# Nanobody mutations against an HTH dtxR-type domain-containing protein

The target is an HTH dtxR-type domain-containing protein.

Target sequence: MADAQKPLTPSAIKYLLTLLELCQKDAGARCMDIAEQLRVTKPSVHSMIENLCAAGLAEKKKYGTVFLTPEGRMQAERYAVCCSLLRGRMQQTLGLNEEDARSAACAVLAQLPDAVPQMMERLSRGY

Starting nanobody, numbered sequentially rather than by an antibody scheme: QVKLQQSGGGLVQPGGSLRLSCAASESISRPVALGWYRQAPGNQRELVATIYRSGSTYYADSVKGRFTISRDNAKNTVYLQMNNLEPGDTAVYYCNLWKFRRDGDLEPYWGQGTQVTVSS

In silico complex, binder last:
Amino acid sequence: MADAQKPLTPSAIKYLLTLLELCQKDAGARCMDIAEQLRVTKPSVHSMIENLCAAGLAEKKKYGTVFLTPEGRMQAERYAVCCSLLRGRMQQTLGLNEEDARSAACAVLAQLPDAVPQMMERLSRGY
Amino acid sequence: QVKLQQSGGGLVQPGGSLRLSCAASESISRPVALGWYRQAPGNQRELVATIYRSGSTYYADSVKGRFTISRDNAKNTVYLQMNNLEPGDTAVYYCNLWKFRRDGDLEPYWGQGTQVTVSS
């Protein structure tokens, strides 16, 4: 099962960012809270959480709460900062509203996962 | 609103060292990332170093091996230790932090800037 570091989908990145936000108090996230925040069905959440667990980015613990693994947290943190920088440029330069800018930023990050460190450095220039 | 108060800059000879400090008005244990940026005259601001809440770090290639970012959560302070300074390190240095707002957006907050001058 040596995953060739399959790129995360825009949806998977949105889940990682949501987990980062919900887990800031170290309490873990319930699938119902994730579903509410992302406005998706609970079956969709369960399916994506299984995928993230299989990728080593999340884990389920007691009572079905979901936590980020150390690797998942590290990736989510970097995606979150890079996404915020990119979203800001899209709003300022392209005039996209908040929701469209966030979705576009996630799509870019999903397409270019190996470039995230370089994008973070370059997007920070002129900030 | 978070306030960041910087200190520790100044004038130093090439090869010397400085330690920058950035004290926050609230706990630094929850922000997603703490960082240092710099801006030399006529240039764009650039990322120097980041320390994430997870403990992982990132350094720009130009400072790797010479600069170290660290934090002291008890003092709500992030530091940048700068060793073997070069004239090219001359800049205004800014600390920042990235935290979630109540509406869920991740936003940066910036310090006032501290001048570092490496004399030729």

All structures and binding effects here are computed by a model, not measured.

## The CDR loops and the target helices

The first trial is F100G, and predicted binding goes down. In the starting design, our initial baseline, Phe100 of CDR3 lies against target Leu20, Glu21 and Gln24. Glycine keeps no lasting contact there, and binder Arg30 and Arg53 also lose their hydrogen bonds to the backbone of target Gln24. The ring probably both covers this patch and steadies the neighbouring loops.

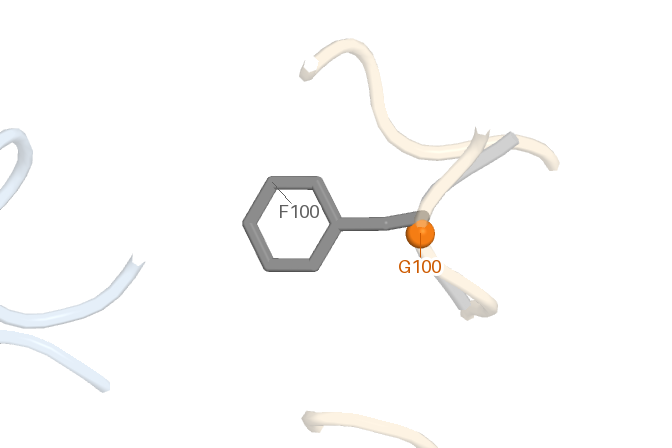
F100G with the old binder overlaid on the new pose; close-ups show old side chains in gray, new ones in orange and target residues in blue, though none is near enough here. These views use one predicted model apiece and draw its polar contacts as dashes; a bond that most other predictions lack is treated as absent in the text.

Making R30Q, V32P and L106S together decreases the binder's predicted affinity. In the baseline's CDR1, Arg30 touches target Gln24 and Lys25, while Val32 meets Leu20 and Glu77. Leu106 of CDR3 covers target Ala80, Val81 and Ser84. Serine would cover that largely nonpolar patch poorly, and proline could distort CDR1, but the variant cannot be placed reliably and the effects are inseparable.

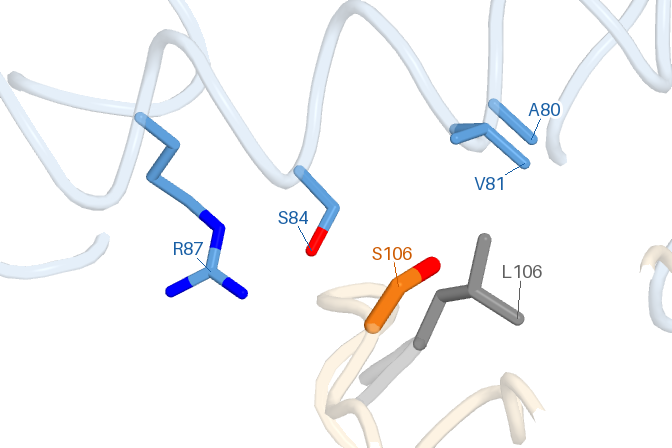
L106S near target Ala80, Val81, Ser84 and Arg87, with the variant overlaid on the baseline pose.

With Y52D, F100I and P108Y, modelled affinity falls sharply. Tyr52 of CDR2 normally rests on target Glu77 and Arg78, and Pro108 of CDR3 on target Tyr127. Aspartate would put negative charge near Glu77, while isoleucine removes the flat ring at position 100. Either could hurt, as could the bulk at 108, and there is no dependable pose to help decide.

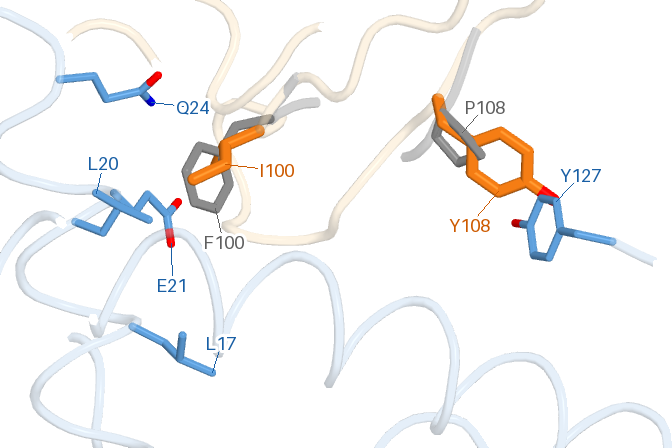
F100I and P108Y overlaid on the baseline pose, with target Leu20, Glu21, Gln24 and Tyr127.

The S54I, Y58R and L106A variant is predicted to bind far less strongly than the baseline. Ser54 of CDR2 sits against target Arg73 and hydrogen-bonds to Glu77 through both its backbone and its hydroxyl, a group isoleucine lacks. The other mutations replace the ring lying on target Pro117 and shorten the leucine over target Val81. The new arrangement is uncertain, so all three are suspects.

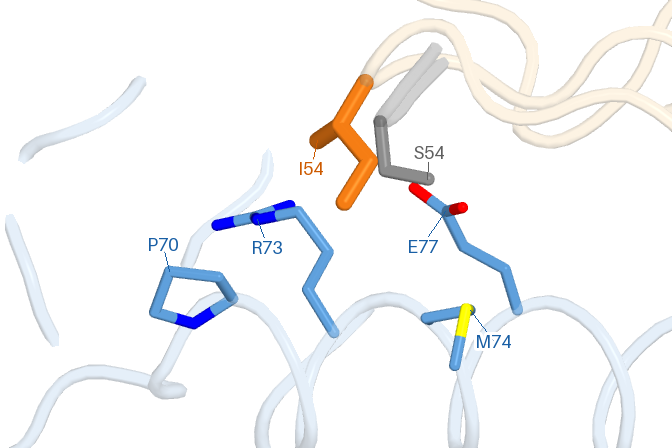
S54I overlaid on the baseline pose beside target Pro70, Arg73, Met74 and Glu77.

G104E comes out as affinity-preserving in the prediction. Glycine at this CDR3 position only grazes target Glu21, and glutamate does likewise, which may be why the like charges cost nothing evident. Binder Trp98 gains contact with target Tyr127, and binder Asp105 a salt bridge to target Arg102, without net benefit. The mutation is not kept.

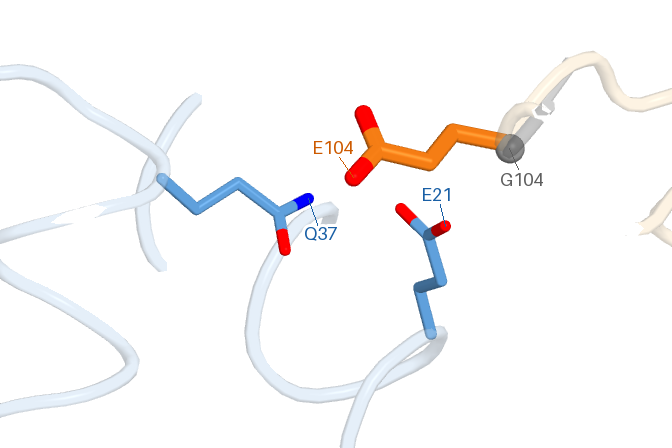
G104E with target Glu21 and Gln37.

## CDR2 around target Glu77

The computed outcome of S54R is a large loss of binding. This trial isolates binder position 54, where serine hydrogen-bonds to target Glu77. Arginine might look like a good partner for that glutamate, but it is much longer and would bring positive charge next to target Arg73. Crowding and repulsion are plausible causes, though no trustworthy pose emerges to show them.

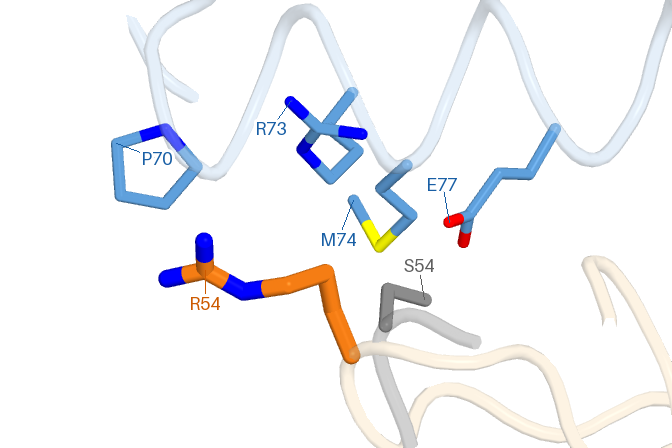
S54R with target Pro70, Arg73, Met74 and Glu77.

For S54Y, S56T and W98V, predicted binding moves steeply downward. Again a bulky residue replaces binder Ser54, and again the complex is poorly defined. Threonine adds a branch where Ser56 touches target Met74, and valine removes the CDR3 ring covering target Val81, Ser84 and Leu85. Given S54R, losing the serine might be enough, but the others may contribute.

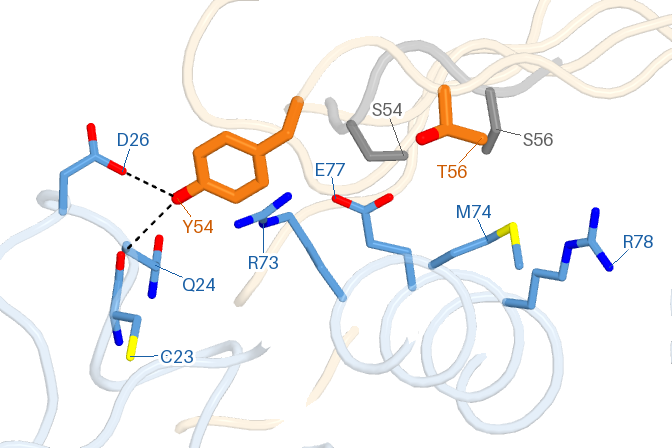
S54Y and S56T among target Gln24, Asp26, Arg73, Met74, Glu77 and Arg78.

Within CDR2, T57E leaves expected affinity about the same. Threonine and glutamate both merely brush target Arg78, so the opposite charges form no salt bridge. Binder Asp105 again pairs with target Arg102 to no clear advantage, and the baseline stays unchanged.

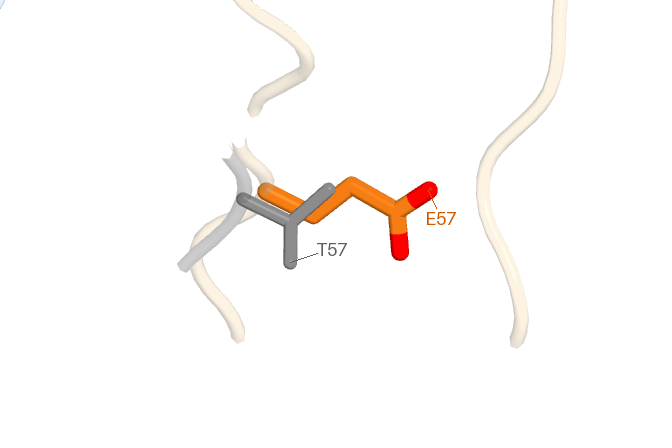
T57E, with no target residue close enough to draw.

With R30G, V32L and Y52F, predicted affinity drops a long way. Glycine removes the side chain reaching target Gln24 and Lys25, leucine adds bulk against Leu20 and Glu77, and phenylalanine takes the hydroxyl off the ring beside Glu77 and Arg78. Without a reliable placement of the variant, the contacts cannot say which matters.

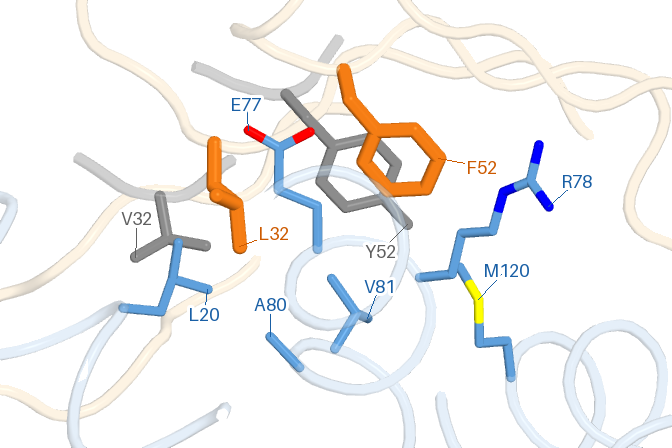
V32L and Y52F with target Leu20, Glu77, Arg78, Ala80, Val81 and Met120.

## CDR3 side chains and the edge of CDR2

Next comes F100Y, which is predicted to bind more strongly than the baseline. Tyrosine keeps the contacts with target Glu21 and Gln24 but gives up Leu20, and a ring with a polar tip may suit these polar neighbours. Farther away, framework Gln44 and the backbone of Arg45 gain hydrogen bonds to target Arg125, while CDR1 loses some packing. The benefit could therefore involve a shift of the whole binder. F100Y joins the baseline.

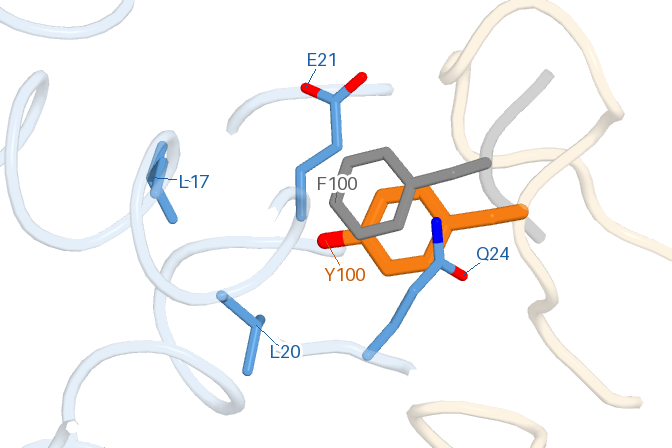
F100Y with target Leu17, Leu20, Glu21 and Gln24.

S56D is modelled as affinity-preserving. Aspartate retains serine's contact with target Met74 and adds a salt bridge to Arg78. However, the framework hydrogen bonds to target Arg125 disappear, as does the one from binder Arg53 to target Gln24. These changes may cancel out, and Ser56 stays.

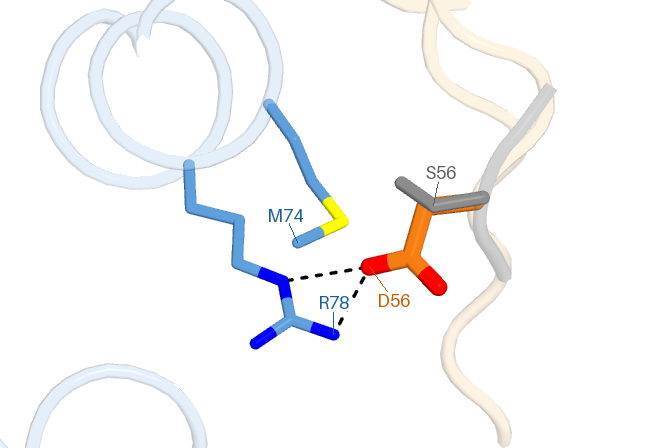
S56D with target Met74 and Arg78.

The outcome of W98Y is a predicted gain in binding. Tyrosine covers target Val81 and Leu85, as tryptophan does in the baseline, so the difference may lie in how the binder settles around a smaller ring. Binder Val32 regains target Leu20, Tyr52 reaches target Val81, and the Leu106 backbone hydrogen-bonds to target Arg87. Some contacts go, including that of binder Pro108 with target Tyr127. W98Y is carried forward alongside F100Y.

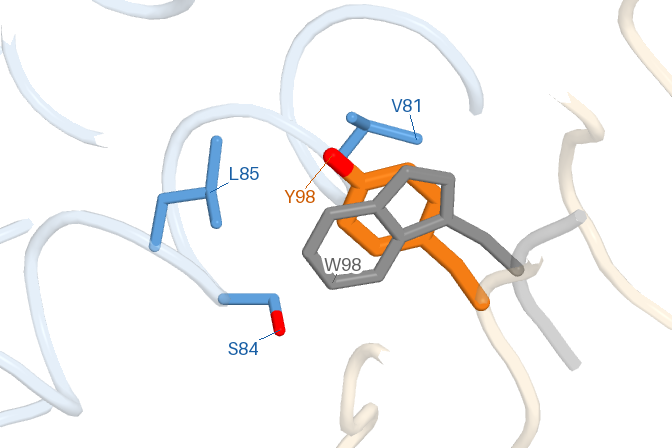
W98Y with target Val81, Ser84 and Leu85.

For G104F, computed binding moves in neither direction. Where glycine hardly reaches target Glu21, phenylalanine lies against both Glu21 and Gln37. Framework Arg45 and Leu47 gain hydrogen bonds, but the recently acquired contacts from binder Tyr52 to target Val81 and from Leu106 to target Arg87 vanish. It looks like an even trade, and the baseline keeps glycine.

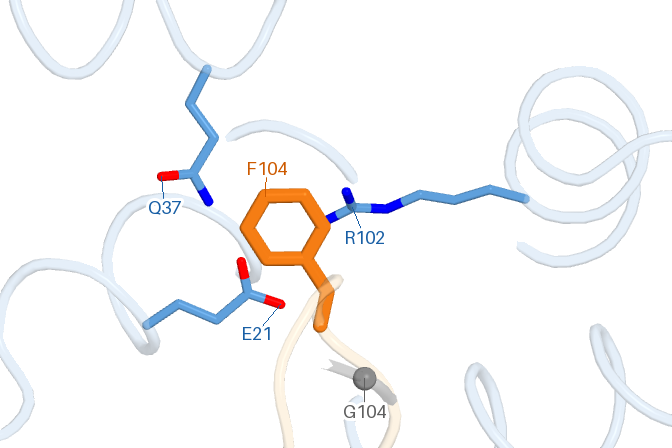
G104F with target Glu21, Gln37 and Arg102, the old binder overlaid on the new pose.

## CDR2 and CDR3 together

Combining Y52F, Y58I and G104F increases the binder's predicted affinity. Phe52 still rests on target Glu77 and Arg78, though no longer on Val81. Ile58 takes over the contact with target Pro117, and Phe104 meets target Glu21 and Gln37. In the framework, Arg45 gains hydrogen bonds to target Ser124 and Arg125, and Leu47 exchanges target Met120 for Pro117.

Since G104F alone makes no real difference, at least one CDR2 mutation seems necessary, perhaps working with it. Y52F is also tolerated here, which casts suspicion on its earlier companions R30G and V32L, although the background differs. All three mutations enter the baseline.

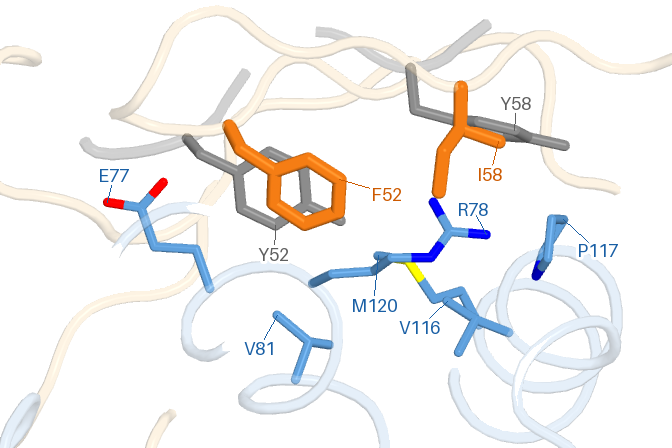
Y52F and Y58I with target Glu77, Arg78, Val81, Val116, Pro117 and Met120.

With S56D, R101K and R102K, expected affinity falls heavily, and the variant is dropped. Asp56 again keeps target Met74 and adds the salt bridge to Arg78. Binder positions 101 and 102 in CDR3 make no persistent target contact as either arginine or lysine. Framework Arg45 and Leu47 lose hydrogen bonds to target Ser124 and Glu121, but the contacts hardly explain so large a fall. The lysines may alter the loop's shape, or Asp56 may suit this background less well.

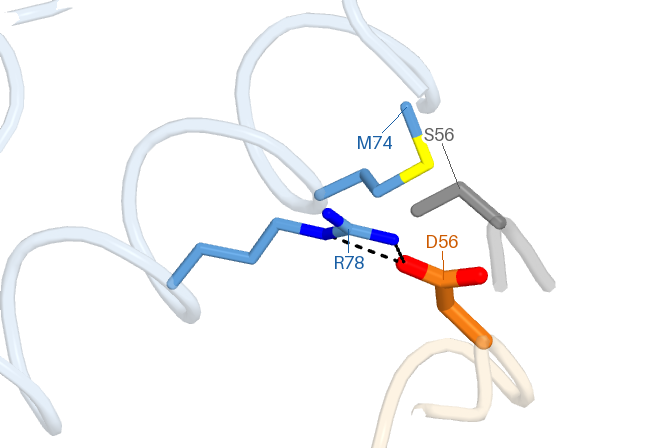
S56D beside target Met74 and Arg78.

## The whole interface

The best design carries Y52F, Y58I, W98Y, F100Y and G104F. Its interface is modelled with confidence, and it is predicted to bind far better than the start.

Final sequence: QVKLQQSGGGLVQPGGSLRLSCAASESISRPVALGWYRQAPGNQRELVATIFRSGSTIYADSVKGRFTISRDNAKNTVYLQMNNLEPGDTAVYYCNLYKYRRDFDLEPYWGQGTQVTVSS

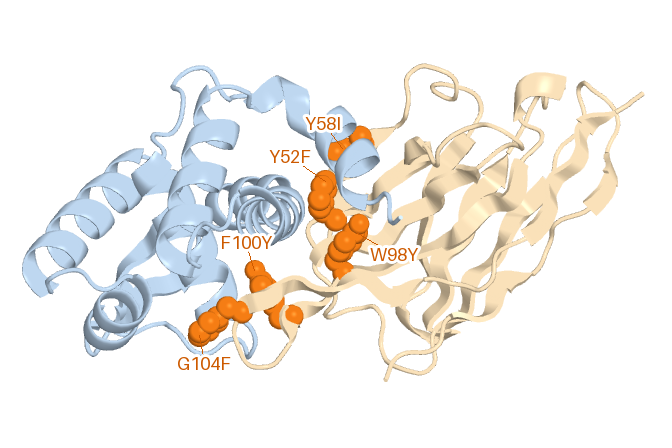
The final complex, with the target in pale blue, the binder in pale orange and side chains that differ from the start as orange spheres.

In CDR3, the predictions favor tyrosine at 98 over target Val81 and Leu85, and tyrosine at 100 against target Glu21 and Gln24, each supported by a single mutation. They also favor keeping Leu106 over target Ala80, Val81 and Ser84, although its smaller replacements appear only in combinations.

In CDR2, they favor a small, hydrogen-bonding serine at 54 facing target Glu77. An aromatic ring at 52 and a nonpolar side chain at 58 on target Pro117 fit well, but Phe52, Ile58 and CDR3's Phe104 earn credit only as a group. The framework takes part too, with Gln44, Arg45 and Leu47 lying along the target from Pro117 to Arg125.

The predictions argue against bulk at binder position 54, removing the ring at 100 and, less certainly, changing Arg30 with Val32 or the arginines at 101 and 102. Adding acidic residues at 56, 57 or 104 brings no predicted gain, even when a new salt bridge forms.